Designing a minibinder against holo-[acyl-carrier-protein] synthase

The surface that this binder covers is a stretch of β-strands, largely hydrophobic in the middle, with charged residues at its edges and helices alongside. It belongs to the holo-[acyl-carrier-protein] synthase of a Gammaproteobacteria bacterium. The 93-residue binder meets it with three helices and a trailing loop. Every structure and every effect on binding described here is computed by a predictive model, not measured.

Target sequence: MSDALFNDFQLYLETAQVESINEELKLLGVGCDICRVGRLEYLYEKWGEKIGVRILSPQEMSIWITKKKSIHFLAKRWAGNKAVVKALGLGFRKGLRWREISILNDKNGKPFVQFTGQTKQLLVSDKQQVKCYISLADEEMQALAYCVAFISITPQPSG

Starting binder: NRFRELLQKAAFILENLLEDMKKEGANPEIVAILAQFLQAQQQYIQSGDNSEAALEKFAAKQDELNRQLYRVRVNSGDFFYSDRFDDDDDDDQ

Computed backbone of the complex, before any changes:
């Protein structure tokens, strides 16, 4: 299991408690999703690399190639995107786009969620933005993702 | 297993977040749904059952709770929700 993401949860909880005194952060939701690796194996056998194009952002596609097109990587990303969407409570019908949600790692290996395109326009404005924190795990046959989402309300400029 | 460990730590975090939400007067329907998320995690954790059937039962409960959460958020307008969805999916003008 990624302890880096749980360290982020603990740090974020401490920060959220301070900022809830100022009422800048509000818990939006929680999402958890489990993906069978065999489902992605089947789709990969059927569609080849086209499944990666459908699921992955361009940045994630580059990473997937360096991981020798690992099916476990795809399964974690499938579960991760679903967990994010569930945490937001919006569903894909409301304008969220699968390939506009990227789960990336910073230089310390910590996973983070990035939004682009139309999805970013739904979730980020100059007054408020959605922040997602995510943890990923896999076993031989399944991948699991767990996402906690917050809405951060940016205070008016202090001057 | 790795899933159980992740869910145990996530359950601790969710429990703390729920306590904070109660103290701050959050919408009690949302709190109740998130408490059921926590309960479903704890039931899976405590079962010790690694079968696909146990995961599917957990996933199905989670999907139902997510649908409930969505409906409550639509009805309450708790966040930037209405501005993002003023476009009617119905194109009938």
């Amino acid at each position: 299991m990624s302890d880096a993401l749980f360290n982020d949860f603990q740090l974020y909880l401490e920060t959220a408690q301070v900022e809830s005194i100022n009422e800048e952060l509000k818990l939006l939701g929680v999402g958890c999703d489990i993906c069978r690796v065999g489902r992605l194996e089947y789709l990969y056998e059927k569609w080849g690399e086209k499944i990666g194009v459908r699921i992955l952002s361009p940045q994630e596609m580059s990473i997937w190639i360096t991981k020798k097109k690992s099916i476990h990587f795809l399964a974690k990303r499938w579960a991760g995107n679903k967990a994010v969407v569930k945490a937001l409570g919006l569903g894909f019908r409301k304008g969220l786009r699968w390939r506009e949600i990227s789960i990336l790692n910073d230089k310390n290996g910590k996973p983070f969620v990035q939004f682009t395109g139309q999805t970013k326009q739904l979730l980020v404005s100059d007054k408020q933005q959605v922040k997602c924190y995510i943890s990923l795990a896999d076993e031989e046959m399944q991948a699991l993702a767990y996402c906690v989402a917050f809405i951060s309300i940016t205070p008016q400029p202090s001057g | 297993n790795r899933f159980r460990e992740l869910l145990q730590k996530a359950a601790f975090i969710l429990e703390n977040l729920l306590e904070d939400m109660k103290k701050e007067g959050a919408n009690p329907e949302i709190v109740a749904i998130l408490a059921q998320f926590l309960q479903a995690q704890q039931q899976y954790i405590q079962s010790g059952d690694n079968s696909e059937a146990a995961l599917e039962k957990f996933a199905a409960k989670q999907d139902e709770l997510n649908r409930q959460l969505y409906r409550v958020r639509v009805n309450s307008g708790d966040f930037f929700y209405s501005d993002r969805f003023d476009d009617d999916d119905d194109d009938d003008q």

Each design makes replacements in the baseline, the best binder so far, which at first is the starting sequence. Replacements always refer to the binder.

Design 1. Upon F3H+E24Q, the complex is predicted to form about as readily as with the baseline. Binder F3, in helix 1, lies against target A137, D138, E139, Q142, A143 and L144. Histidine, also a flat ring, keeps all of these but Q142, which may explain the tolerance. Binder Q24 only grazes target S20 and L25. Neither replacement is kept.

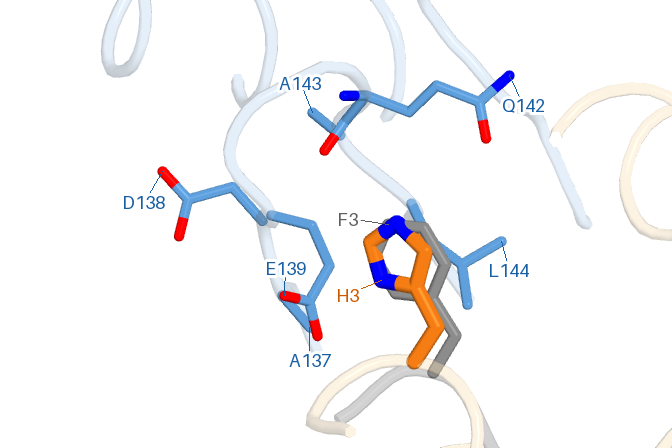
F3H beside target A137, E139 and L144, with the old side chain gray, the new one orange and target residues blue. The close-ups each come from a single predicted structure, whose polar contacts are dashed; the description keeps to bonds found in a majority of the models.

Design 2. With F3E+F79L, the binder is expected to grip the target worse. Binder E3 hydrogen-bonds to target E139 and Q142, but gives up packing on A137, D138 and A143 and brings its negative charge close to E139, probably a poor exchange. In the loop, binder L79 meets target F92. The pose shifts, and binder R73 loses its hydrogen bond to the backbone of target L28.

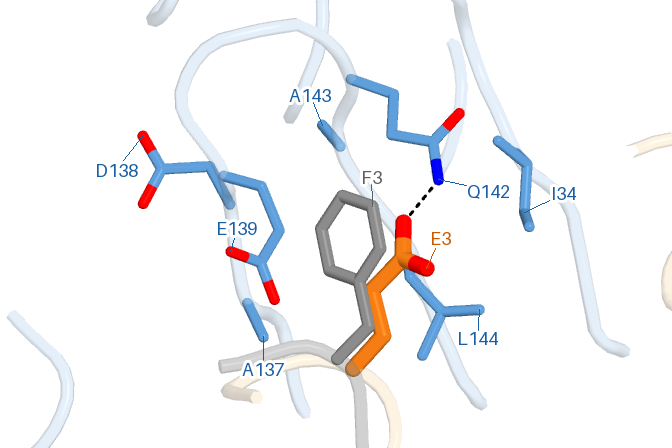
F3E with target D138, E139, Q142 and L144.

Design 3. From what the model says, F3W+A10F likely diminishes binding. Binder F10 extends the alanine's contact with target Y146 to Y12 and V148, but binder W3 retains only target L144. The two larger rings may not fit together in the original pose, since the binder moves and its R2 lets go of target E139.

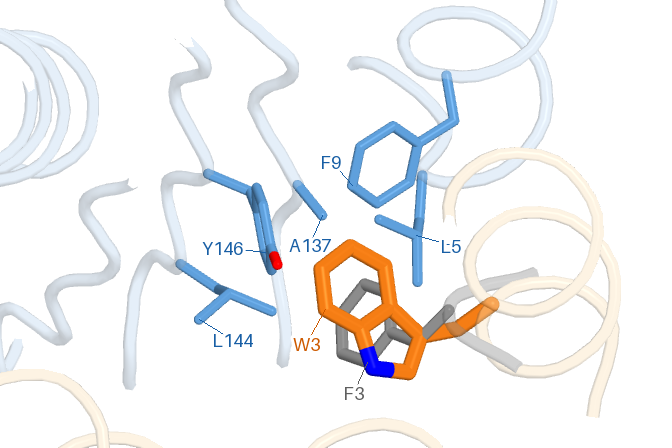
F3W near target A137, L144 and Y146, with the old binder laid onto the new pose.

Design 4. Upon A10I+L14P, the complex is predicted to form far less readily. In the baseline, binder A10 rests against target Y146, and binder L14 brushes target V30 and Y146. The variant cannot be placed reliably, so its contacts are unknown. Proline could break helix 1, and isoleucine could crowd the space that alanine occupies.

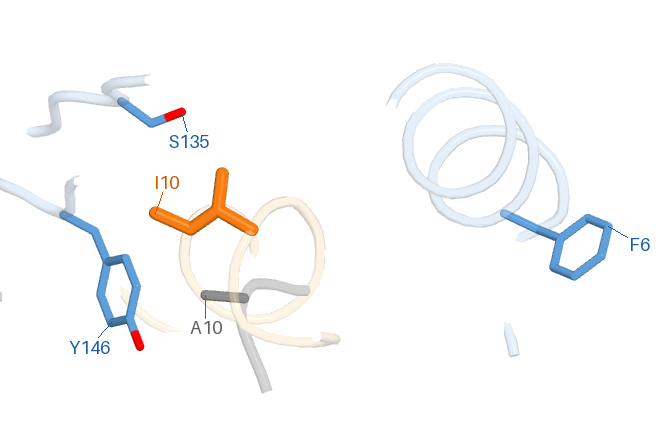
A10I with target F6, S135 and Y146.

Design 5. With F12Y+E52D, the modelled grip is about the same. Binder F12 hardly reaches target Q10, and the tyrosine finds no lasting partner. In helix 3, the shorter D52 preserves the salt bridge to target R36 and adds a hydrogen bond to Q142, so either acid seems to serve. The starting binder remains the baseline.

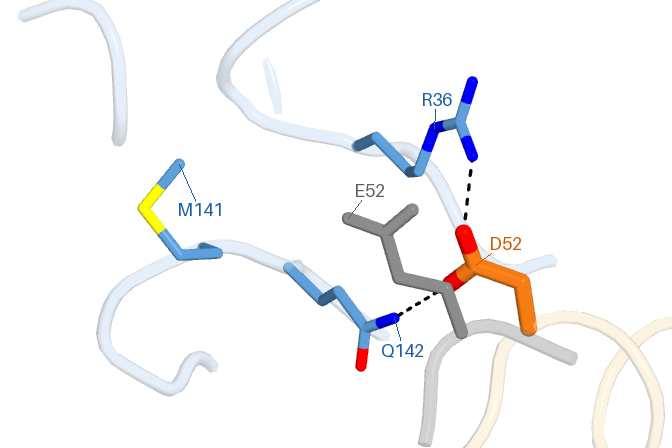
E52D with target R36, M141 and Q142.

Design 6. According to the model, F3Q+R73S likely diminishes binding greatly. One replacement removes the ring lying on the target patch around A137 and L144. The other removes an arginine that touches target L28 and hydrogen-bonds to its backbone. No trustworthy pose emerges, and the two losses cannot be weighed separately.

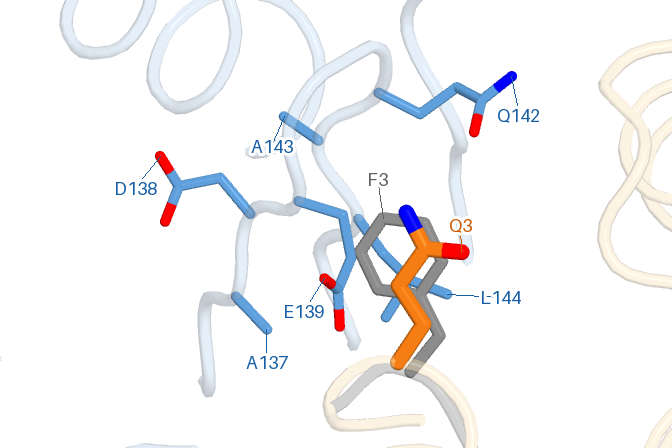
F3Q near target A137, E139 and L144, with the variant laid onto the earlier pose.

Design 7. Upon N1S+N66R, the complex is predicted to form more readily. Binder S1, like the asparagine before it, only skims target E139. Binder R66, in helix 3, still lies against target K86, now with two positive charges close together. The pose shifts, and contact is lost between binder I13 and target L13. These changes do not explain the gain. The design becomes the baseline, carrying both replacements forward.

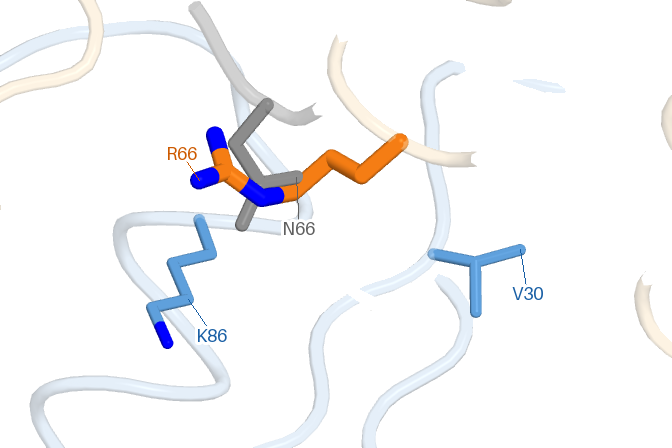
N66R with target V30 and K86.

Design 8. With L17E+F80Y, the binder is expected to grip far worse, and its position on the target is uncertain. In the baseline, binder L17 of helix 1 sits against target L27 and F150, while loop residue F80 meets target K26, L28, I151 and I153. Placing a carboxylate against leucine and phenylalanine is plausibly costly, though the tyrosine's added hydroxyl may also contribute.

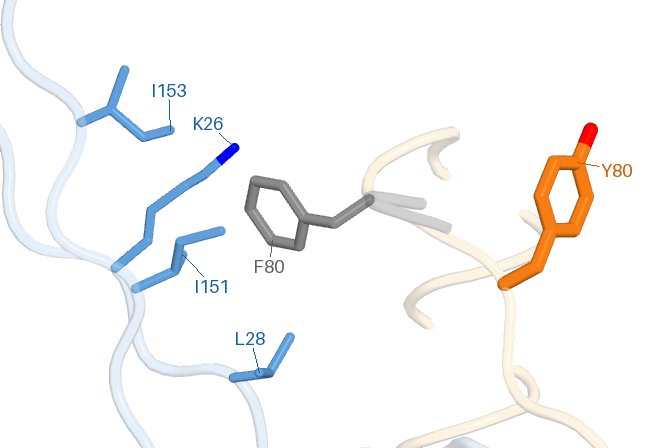
F80Y near target K26, L28, I151 and I153, with the variant laid onto the earlier pose.

Design 9. The model suggests that S1L+F3Y greatly diminishes binding. Binder L1 makes no stable contact. Binder Y3 keeps much of the phenylalanine's packing, losing that on target Q142 and A143 but hydrogen-bonding to the Q142 backbone. Accommodating the hydroxyl may cause the accompanying shift in pose, although the contacts hardly account for so large a loss.

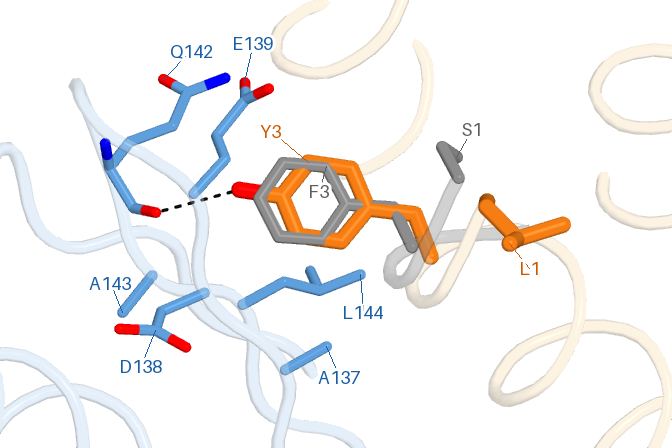
S1L+F3Y with target A137, E139, Q142 and L144.

Design 10. Upon L55H+A59G, the complex is computed to form about as readily. Both original residues, in helix 3, touch target I34; the histidine still does, whereas glycine has no side chain to offer. In the shifted pose, binder F58 and Q62 engage target C32 and binder F37 reaches target Y146, perhaps compensating. The baseline stands.

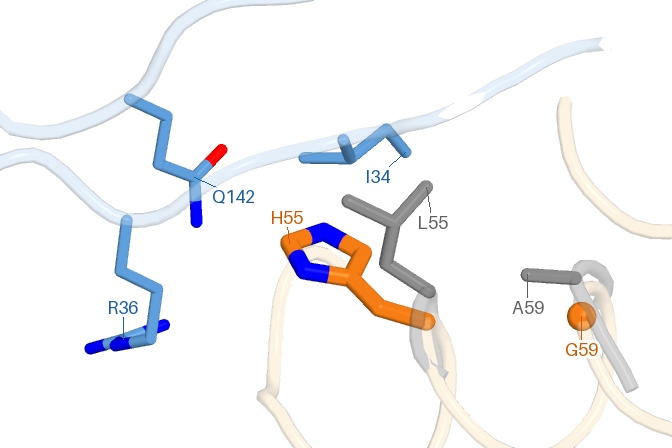
L55H+A59G near target I34, R36 and Q142, with the old binder laid onto the new pose.

Design 11. With L6Q+D88E, the predicted grip is little changed. Binder L6, in helix 1, covers target S135, L136, A137, L144 and Y146. Glutamine keeps A137 and hydrogen-bonds to S135, which may offset the lost packing. In the loop, binder D88 pairs with target R93 and E88 does not, suggesting that this salt bridge is dispensable. Neither replacement is retained.

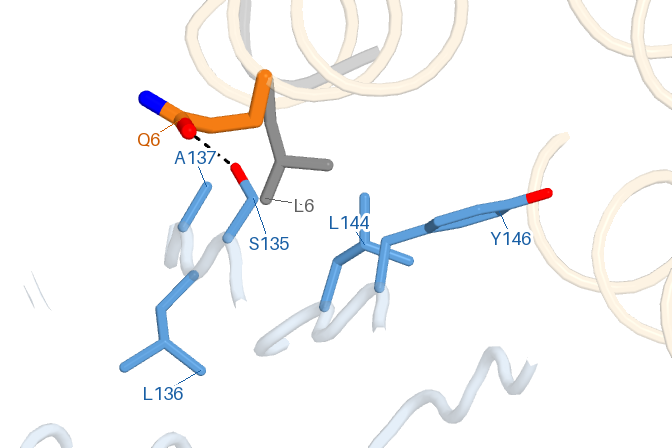
L6Q with target S135, A137, L144 and Y146.

Design 12. From what the model says, E24Q+A59V likely enhances binding. Binder position 24 has no steady partner before or after. At binder position 59, alanine touches target I34, whereas valine rests on C32. A slightly larger hydrophobic group may fit this strand more snugly, even as binder F80 leaves target L28 and I151, but neither replacement is tested alone. Both enter the baseline.

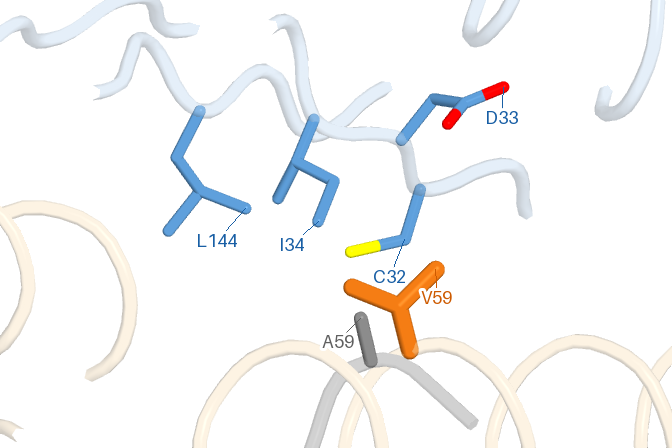
A59V with target C32, D33, I34 and L144.

Design 13. Upon D20L+F37M, the complex is expected to form about as readily. Binder position 20 stays clear of the target, and M37, in helix 2, takes over the phenylalanine's hydrophobic contact with target V30. A shift in pose costs binder E52 its salt bridge to target R36, while the loop gains contacts with target V130 and I151. These may balance, and the baseline is unchanged.

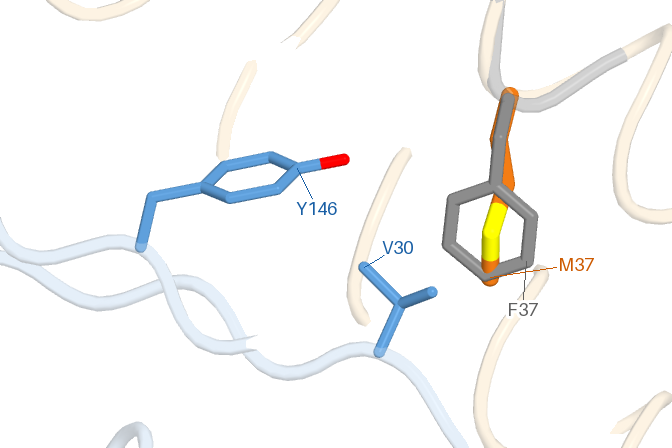
F37M with target V30 and Y146.

Design 14. With F3H+I13V, the binder is predicted to grip worse. Binder V13 keeps the isoleucine's partners, target Y12 and Y133. Binder H3 gains hydrogen bonds to target E139 and Q142 but stops packing against D138 and A143. Histidine is tolerated in design 1, so its effect may depend on the baseline or on the accompanying replacement.

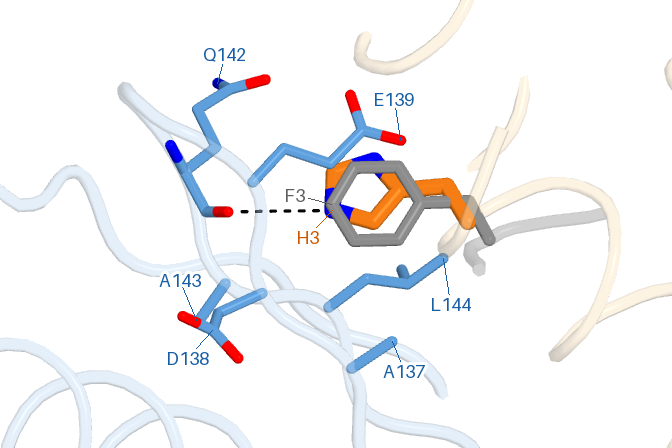
F3H with target D138, E139, Q142 and A143.

Design 15. By the model's account, L55R+D90V likely diminishes binding sharply. Binder L55 lies between target I34 and L144. Arginine keeps I34, loses L144, and gains a salt bridge to target E139 and a hydrogen bond to Q142 as the pose shifts. Binder position 90 has no steady contact in either form. Since histidine is tolerated at 55 in design 10, arginine's length and full charge are likelier culprits than polarity alone.

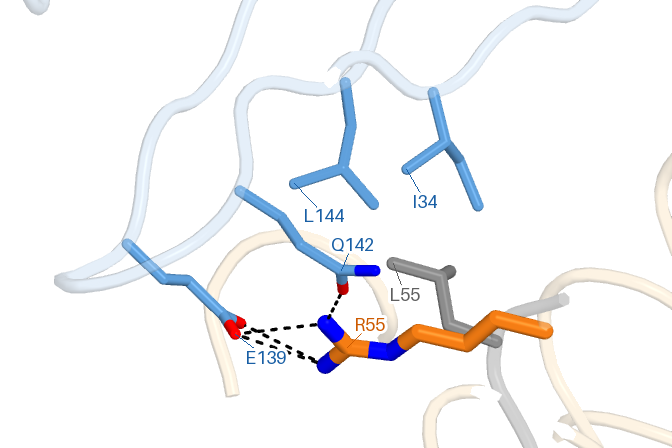
L55R with target I34, E139, Q142 and L144.

Design 16. Upon R2K+Q93D, the modelled complex forms about as readily. Lysine loses the arginine's salt bridge and hydrogen bond to target D138, but the binder backbone still bonds to target E139. The lost interactions may be worth little because water competes for them. Binder residue 93 stays away from the target, and neither replacement is adopted.

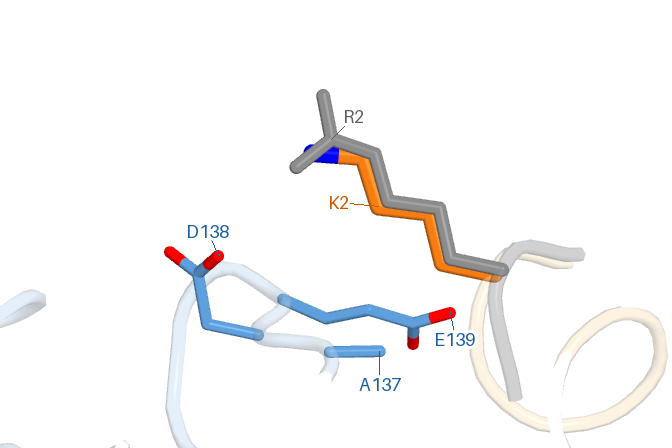
R2K with target A137, D138 and E139.

Design 17. With I13V+D90V, the expected grip is about the same, so the baseline holds. In a shifted pose, binder V13 keeps target Y133 and exchanges Y12 for F9, while binder V90 only brushes target K82, V85 and G91. That these two replacements are tolerated together points to F3H in design 14 and L55R in design 15 as the probable causes of those losses.

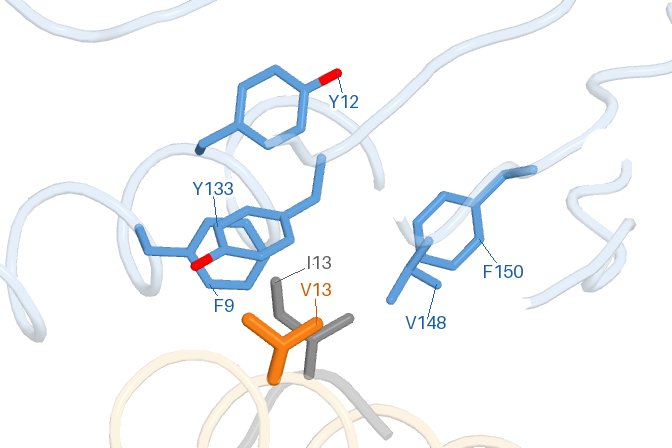
I13V with target F9, Y12 and Y133.

Design 18. The model indicates that F12V+F79D likely has little effect on binding. In the baseline pose, binder F12 lies against target M1, L5, F6 and F9, and valine gives up all of them. Binder position 79 has no steady partner either way. New contacts from binder I13 to target L13 and from binder F80 to target I151 may make up the difference. The pair is not kept.

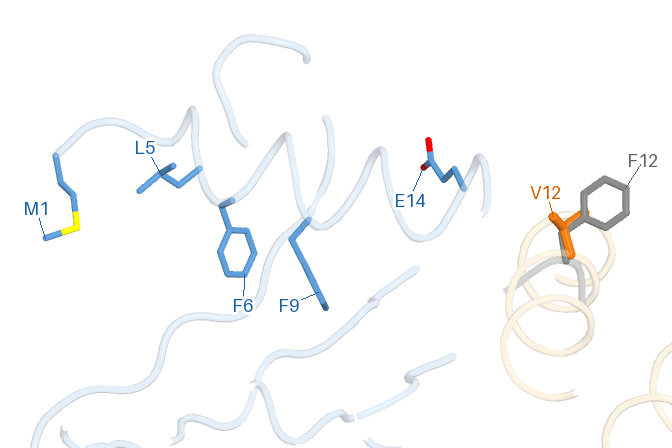
F12V with target M1, L5, F6 and F9.

The best binder overall is design 12, which carries N1S+E24Q+A59V+N66R. It is predicted to bind far better than the starting sequence, and its interface is modelled with confidence.

Final binder: SRFRELLQKAAFILENLLEDMKKQGANPEIVAILAQFLQAQQQYIQSGDNSEAALEKFVAKQDELRRQLYRVRVNSGDFFYSDRFDDDDDDDQ

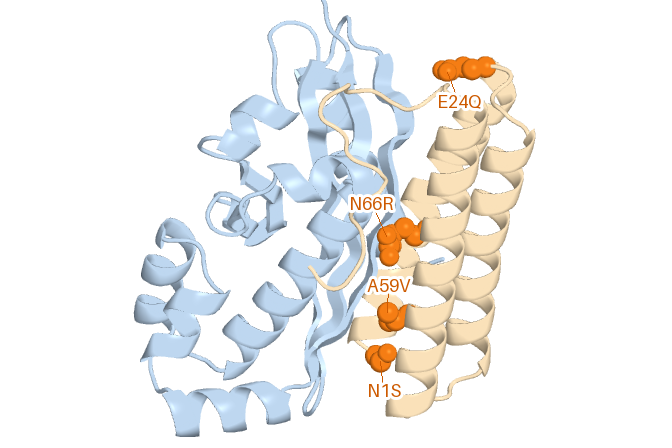
The final complex, with the target pale blue, the binder pale orange and the side chains of N1S+E24Q+A59V+N66R as orange spheres.

The predictions favor a binder that lays hydrophobic side chains along the target's strands. On helix 1, that means phenylalanine at position 3 against the target patch around A137 and L144, leucine at 7 and a small residue at 10 over target Y146, and leucine at 17 against target L27 and F150. On helix 3, they favor leucine at 55 beside target I34 and valine at 59 on target C32. Polar residues complete the interface: binder Q41 and Q62 hydrogen-bond to target Y146, acids at 52 and 56 pair with target R36, binder D63 and R66 meet target K86, and binder R73 bonds to the backbone of target L27. The gains come in pairs, N1S+N66R and E24Q+A59V, so no single replacement can claim them.

Binder positions 2, 6, 12 and 37 and the acidic tail appear more forgiving. Although paired replacements leave individual blame uncertain, the predictions argue against exchanging the phenylalanine at 3, adding bulk at 10, putting proline in helix 1, or placing an acid at 17 or arginine at 55. On this surface, a new hydrogen bond or salt bridge is not a dependable substitute for lost hydrophobic packing.